User: The target is a bacterial helix-turn-helix protein.

Target sequence: MGISRFNISDYLDNNEMIAEYLNTVLADGDESAMIAAIGHIAKSIGMTKIAQETGLSRPSLYKALSEGSKPQFNTIIKILRALGGQIQINQITT

Starting binder sequence: NKILKLYKKFRKKNKKEAEKILIKLKELFQELIDELEEEGEEEEVKNTRNLKKAIVKVIKKYIKKLQ

Predicted starting complex, target first:
Amino acid sequence: MGISRFNISDYLDNNEMIAEYLNTVLADGDESAMIAAIGHIAKSIGMTKIAQETGLSRPSLYKALSEGSKPQFNTIIKILRALGGQIQINQITT
Amino acid sequence: NKILKLYKKFRKKNKKEAEKILIKLKELFQELIDELEEEGEEEEVKNTRNLKKAIVKVIKKYIKKLQ
Repeated sequence: MGISRFNISDYLDNNEMIAEYLNTVLADGDESAMIAAIGHIAKSIGMTKIAQETGLSRPSLYKALSEGSKPQFNTIIKILRALGGQIQINQITT
Repeated sequence: NKILKLYKKFRKKNKKEAEKILIKLKELFQELIDELEEEGEEEEVKNTRNLKKAIVKVIKKYIKKLQ
């Protein structure tokens, strides 16, 4: 493979890119991929800080963001707010 | 990495140069996606397409602010 070290985190270096990436992943319709993307961003920012801001224990946060997890919606909302984001509903376009 | 270098530059460029960066980034992303598809890296293809879409939107928004 000609590009073996392509790291998405290198491009998530500001809130605008983080938000746009998350919005793009959600628009793709793969909810498990969105949970994974949130997890990668949270780990990049700092799981201790996110746990502090959400009020979740670190074990609960790791569990909620693990692959294949099905966290409660209110948990996702708390994590998104800690990342500096919020959910916005837009019209679906093609 | 050429994509990363161009991504890091666009916020310091005028409208014409940022437009050239956008065109080049789209080309480089498509080449990367094609290579990943040939390698059978389906998860990486999806991730790369999503990142490409996000970067394109951000750069277009930057260009729009310049005039």

Advisor: Every structure and every effect on binding discussed here is a computed prediction, with nothing measured.

User: The first round is K57R. The binder's K57, in helix 3, lies against target E20 and forms a salt bridge with it. Is this a predicted gain in affinity?

Advisor: No, predicted affinity is essentially unchanged, so the starting design remains the incumbent. Arginine keeps the E20 interactions and adds a hydrogen bond to target T24, which apparently contributes little.

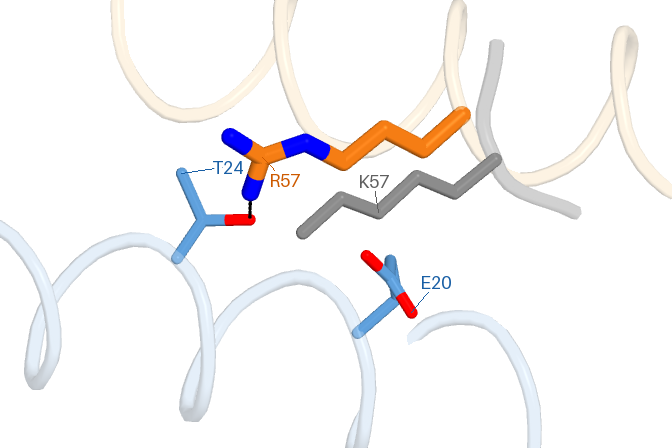
K57R is shown beside target E20 and T24, with the old side chain gray, the new one orange and target residues blue. Only one of the repeated predictions is pictured each time, with dashes for its possible hydrogen bonds; only those that persist from model to model count as bonds in the text.

User: Next is Y7K+R11E+V58A. In binder helix 1, Y7 packs and hydrogen-bonds along target Y11, D13, N14 and M17, while R11 pairs with target E16. In helix 3, V58 rests on target E16, M17 and E20. Is the interaction likely to be reinforced?

Advisor: No, it is likely undermined, and the changes are dropped. Lysine offers only a salt bridge to target D13, glutamate finds no stable partner, and alanine just grazes target M17 and E20. Lost packing and an acid placed near target E16 could both hurt, but their effects cannot be separated.

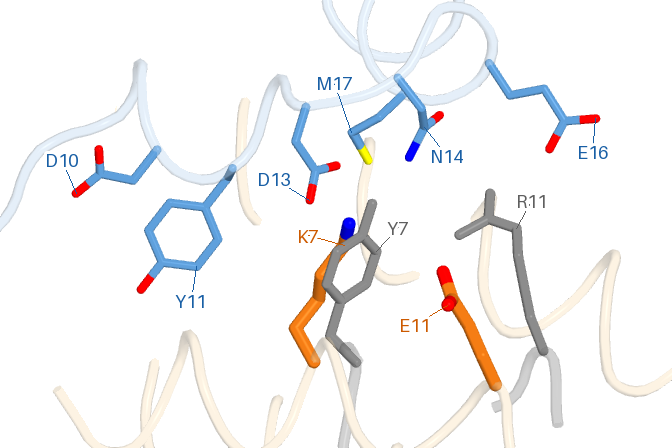
Y7K and R11E are shown with target D10, Y11, D13, N14, E16 and M17.

User: Binder I55, in helix 3, contacts target Y11 and M17. Is predicted binding stronger or weaker with I55V?

Advisor: Neither; it is predicted to be about equal, and I55 stays. The shorter valine still reaches target M17 but loses Y11, suggesting that this contact can be spared.

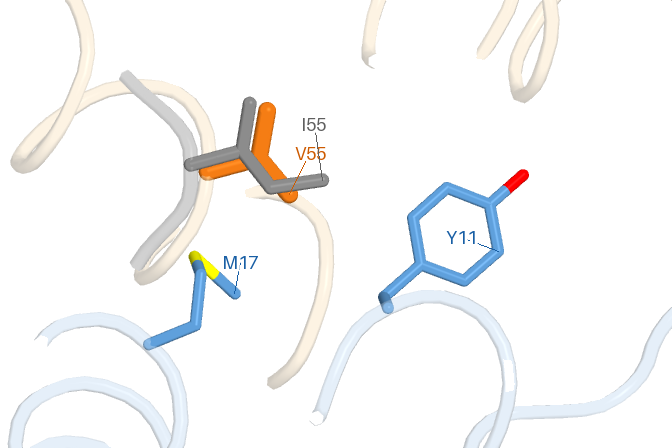
I55V is shown with target Y11 and M17.

User: What about V58H, replacing the binder valine that sits against target E16, M17 and E20? Is that an improvement?

Advisor: No, modelled binding is neither better nor worse, so the incumbent stands. Histidine keeps contact with target E16 and M17, though binder K57 loses its salt bridge and Y7 its hydrogen bond to target N14. The site seems able to accommodate a larger, more polar side chain.

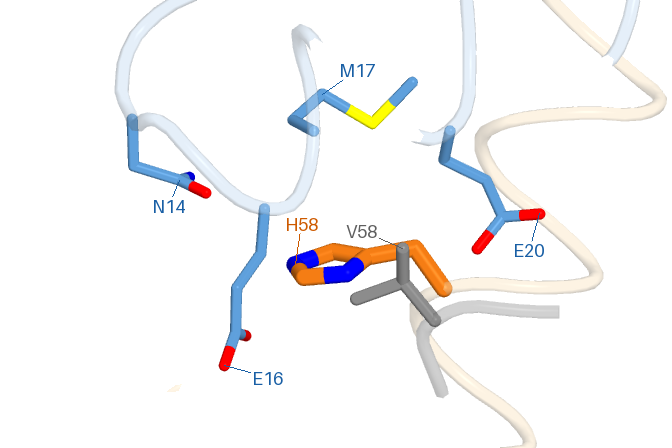
V58H is shown with target N14, E16, M17 and E20.

User: Take L51W+I55Y, both in binder helix 3. L51 nestles among target F6, I8, Y11 and Y21, with I55 nearby on Y11 and M17. Tell me if this compromises binding.

Advisor: Yes, predicted binding is severely compromised, and the pair is discarded. No reliable bound arrangement emerges, so there are no new contacts to read. Bulky rings plausibly overcrowd a hydrophobic patch that the smaller side chains already fill, though either change could be responsible.

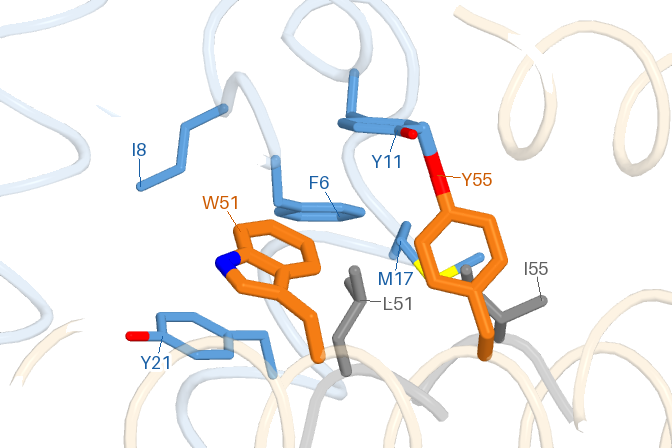
L51W and I55Y are shown with target F6, I8, Y11, M17 and Y21.

User: Now consider E38R+E41D+K61R. Binder E38, in helix 2, has no lasting target contact, loop residue E41 touches target M1, and K61 in helix 3 brushes target E16. Which binds more tightly, variant or incumbent?

Advisor: Neither; they look equivalent in the predictions, so the incumbent is kept. Binder R61 forms salt bridges with target E16 and E20, while R38 and D41 hold no contact. Exposed charge pairs often gain little because water competes for them, which may apply here.

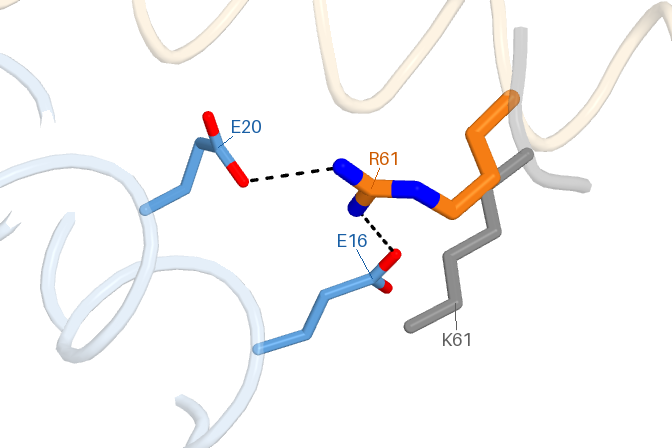
K61R is shown with target E16 and E20.

User: K57M removes the binder charge that pairs with target E20. Is it a gain-of-affinity change?

Advisor: No, computed affinity stays about the same, and lysine is retained. Methionine still lies against E20, without a salt bridge. Since lysine, arginine and methionine all fare alike, the charge at this position appears dispensable.

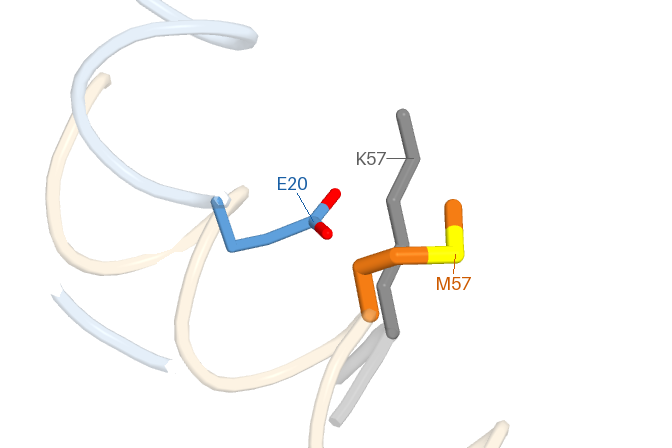
K57M is shown with target E20.

User: In binder helix 1, L4 packs against target D10 and Y11, with a backbone hydrogen bond to Y11, and K8 pairs with target D13. Would L4F+K8I reinforce the interaction?

Advisor: No, it is likely left as is, and neither change is adopted. Phenylalanine reproduces leucine's contacts, while isoleucine lets go of target D13. This hints that position 4 has room for a ring and that the salt bridge matters little.

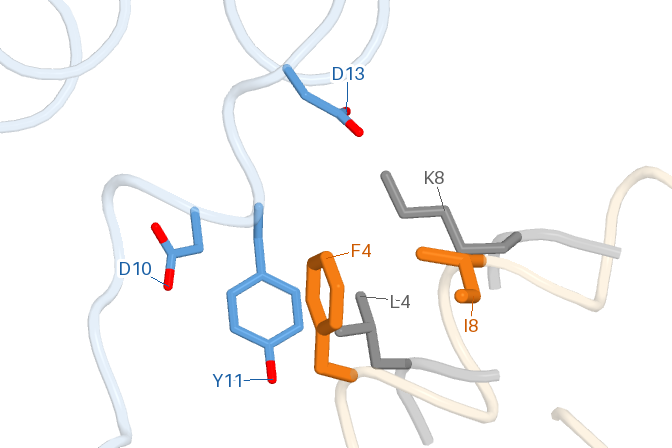
L4F and K8I are shown with target D10, Y11 and D13.

User: Binder E39, in helix 2, has no consistent contact with the target. Pick the word for E39M's binding: stronger or weaker?

Advisor: Neither; the prediction is about equal, leaving the incumbent in place. Methionine only skims target I3, probably burying too little surface to matter.

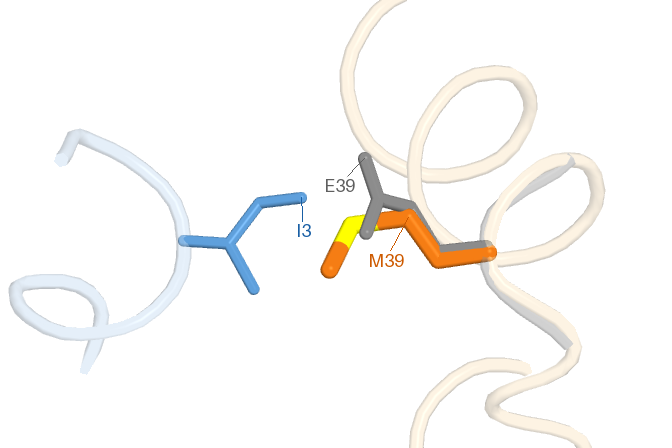
E39M is shown near target I3, with the old binder superimposed on the new pose.

User: Then comes I3M+K46R. Binder I3, in helix 1, touches target Y11, and K46, in helix 3, forms a salt bridge with target D30. Does this variant improve binding?

Advisor: Yes, it is a predicted improvement and becomes the incumbent. Binder M3 packs against target F6, and binder F29 gains contact with target Y11. R46 rests on target D30 and pairs with both D28 and D30. Flexible methionine may fit the aromatic patch better, and arginine's broad charged tip suits neighbouring acids, but neither change is tested alone.

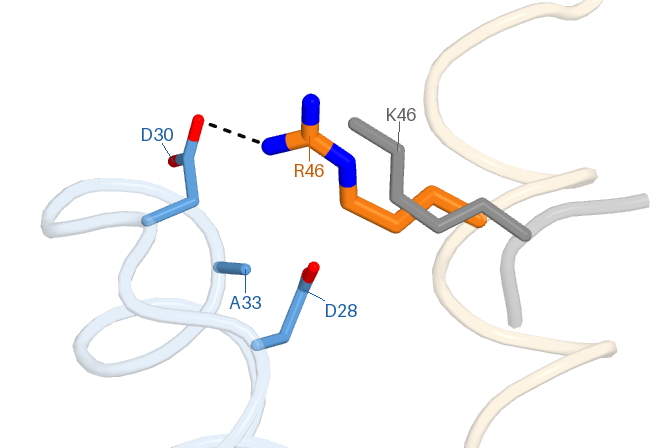
K46R is shown with target D28, D30 and A33.

User: Y7I replaces the binder tyrosine that packs on target Y11, D13 and M17 and hydrogen-bonds to D13, N14 and the Y11 backbone. Does that compromise binding?

Advisor: No, predicted binding is intact, though no better, so Y7 stays. Isoleucine touches only target Y11, and binder L4 loses its backbone hydrogen bond. The contacts do not explain why so much can go at so little cost. They also caution against blaming the loss of tyrosine alone for the Y7K+R11E+V58A result.

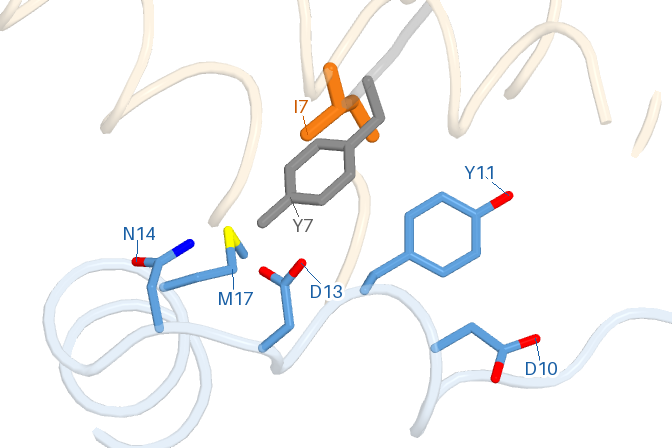
Y7I is shown with target D10, Y11, D13, N14 and M17.

User: Compare N1R+E39F+R46P with the incumbent. The binder's terminal N1 grazes target R5 and Y11, E39 now brushes target I3, and R46 pairs with target D28 and D30. Which binds more tightly?

Advisor: The incumbent does, by a wide predicted margin, and it stays. The variant has no dependable docked position. Proline is a natural suspect, since it removes the charge and can disrupt helix 3, but the other changes may contribute.

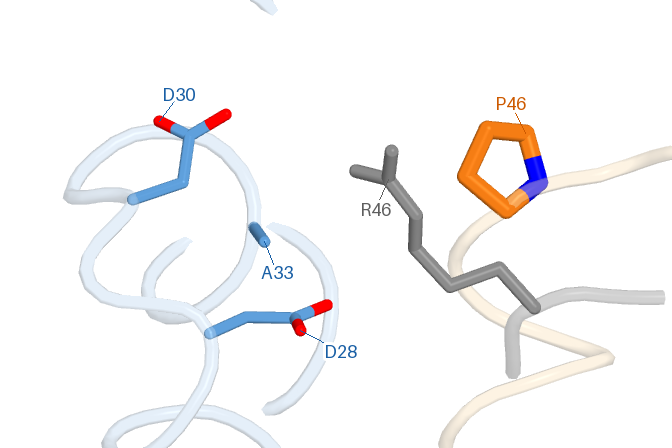
R46P is shown with target D28, D30 and A33.

User: Is R11Y+F29H+L32F a gain in affinity? Binder R11 pairs with target E16. In helix 2, F29 lies on target F6 and Y11, and L32 on target I3 and F6.

Advisor: No, it sharply reduces predicted affinity and is set aside. Histidine loses hold of the target's aromatic residues, while F32 keeps leucine's partners. The new tyrosine hydrogen-bonds to target N14, and binder Y7 loses several contacts. A polar ring on a hydrophobic patch is a plausible cause, although crowding by F32 cannot be excluded.

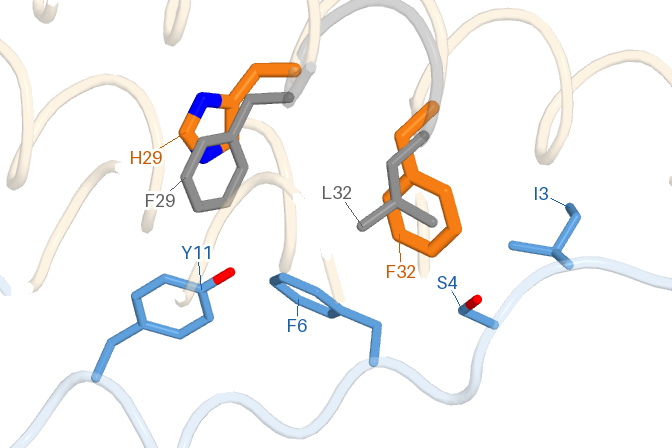
L32F and F29H are shown with target I3, S4, F6 and Y11.

User: F29Y+E35Q also alters binder helix 2, where F29 contacts target F6 and Y11 and E35 leans on target I3. Is the interaction likely to be reinforced?

Advisor: No, it is likely undermined, so the incumbent holds. Tyrosine keeps the ring contacts and hydrogen-bonds to target Y11, while glutamine barely reaches target G2. Binder L32 slips off target I3, and binder T48 off F6. The added hydroxyl may disturb nearby packing, consistent with position 29 preferring a nonpolar ring, but it is not tested separately.

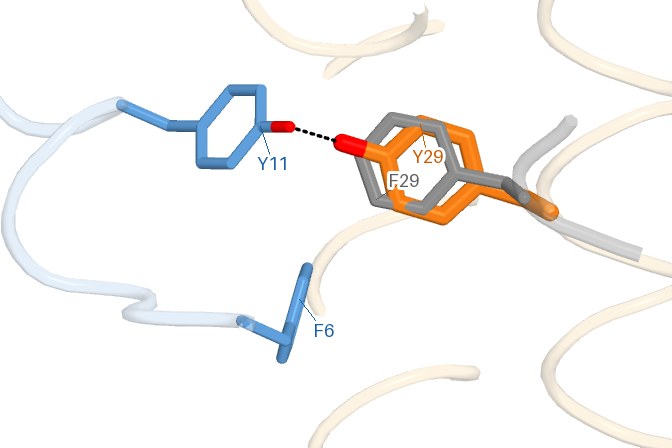
F29Y is shown with target F6 and Y11.

User: Binder N47, in helix 3, lightly touches target I8, Y21, A33, A36 and H40. Does N47D make binding stronger or weaker?

Advisor: Stronger, according to the prediction, and it joins the incumbent. Aspartate packs against target I8 and hydrogen-bonds to H40. Nearby, binder R46 trades target D30 for E67, binder E43 meets target E67, and binder N50 gains target Y21. A carboxylate is a good acceptor for histidine and may settle this end of the helix.

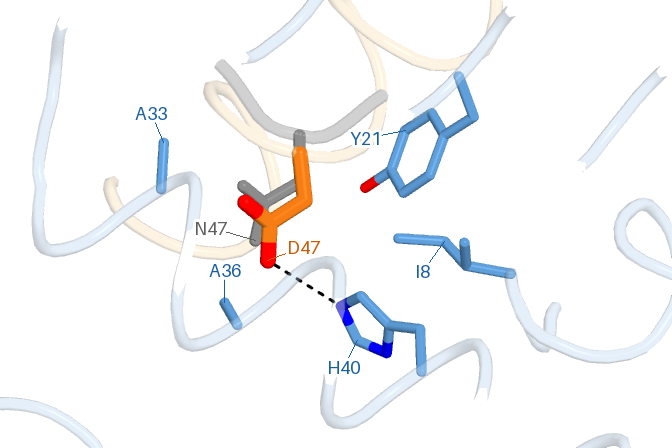
N47D is shown with target I8, Y21, A33, A36 and H40.

User: Does R11Y+E35R represent an improvement? It replaces binder R11, which pairs with target E16, and binder E35, which touches target I3.

Advisor: No, expected binding is neither better nor worse, and the incumbent is unchanged. Neither new side chain holds a target contact, so both old contacts seem expendable. That points toward the helix 2 changes in R11Y+F29H+L32F, and toward F29Y in F29Y+E35Q, as the likelier sources of those losses.

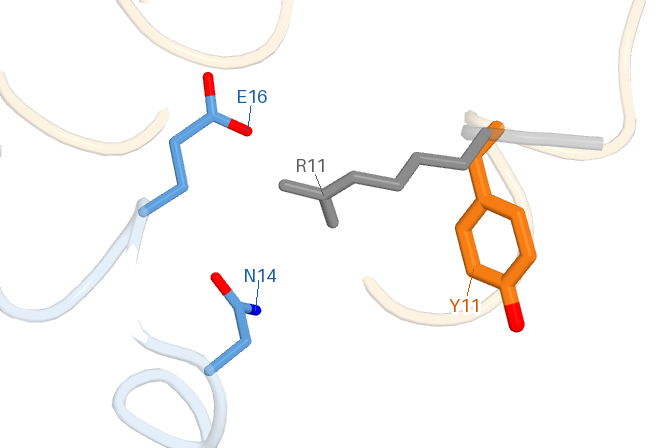
R11Y is shown with target N14 and E16.

User: Consider E39A+E43N+E44L. Binder E39 skims target M1 and I3. In helix 3, E43 sits against the like-charged target E67, and E44 has no steady partner. Tell me if this compromises binding.

Advisor: It doesn't; it strengthens predicted binding and becomes the incumbent. Binder N43 keeps the contact with target E67 without the charge clash, L44 packs against target I8, and A39 makes no lasting contact. Relieved repulsion and added hydrophobic contact could both help, though the credit cannot be divided.

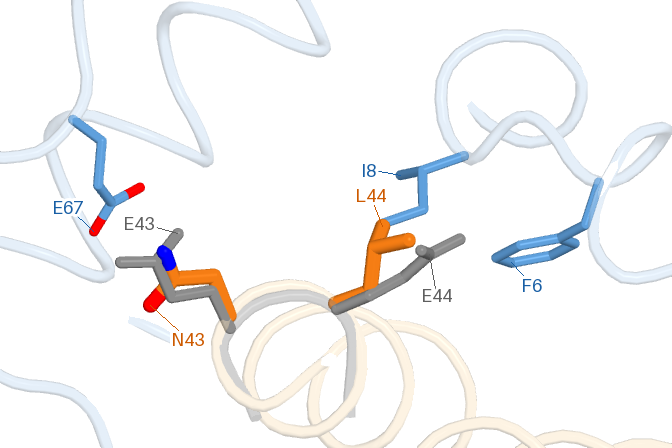
E43N and E44L are shown with target F6, I8 and E67.

User: Which design is best overall, and what does this target want from a binder?

Advisor: The best carries I3M+E39A+E43N+E44L+K46R+N47D. It has a confidently modelled interface and is predicted to bind far better than the start.

Its sequence is: NKMLKLYKKFRKKNKKEAEKILIKLKELFQELIDELEEAGEENLVRDTRNLKKAIVKVIKKYIKKLQ

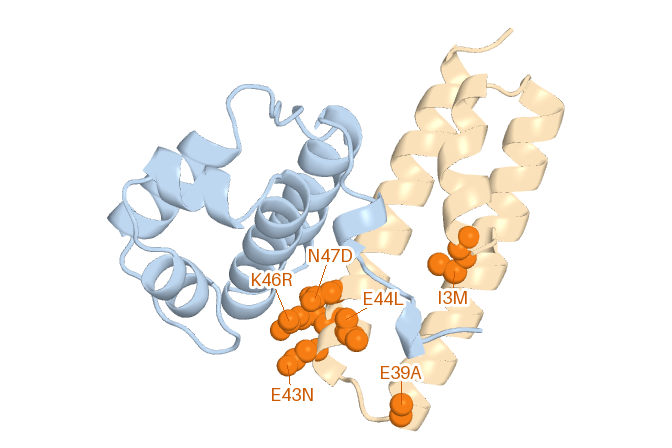
The whole final complex is shown with the target pale blue, the binder pale orange and side chains that differ from the start as orange spheres.

The predictions favor well-fitted nonpolar side chains over the target's F6, I8, Y11, M17 and Y21. Binder L51 sits at the center, surrounded by M3, L4, F29, L32, L44 and I55, with room for phenylalanine at 4 or valine at 55. Near the start of binder helix 3, they favor aspartate at 47 for target H40, and arginine at 46 with neutral asparagine at 43 beside target E67. Of these preferences, only aspartate at 47 is established by a single change.

Binder positions 7, 8, 11, 57, 58 and 61, facing the acidic stretch from target D13 to E20, are more forgiving, and extra polar contacts there bring no predicted gain. The combinations that fare poorly suggest avoiding bulky rings at 51 and 55 together, polar rings at 29, proline at 46, and stripping the packing at 7 and 58 while making 11 acidic.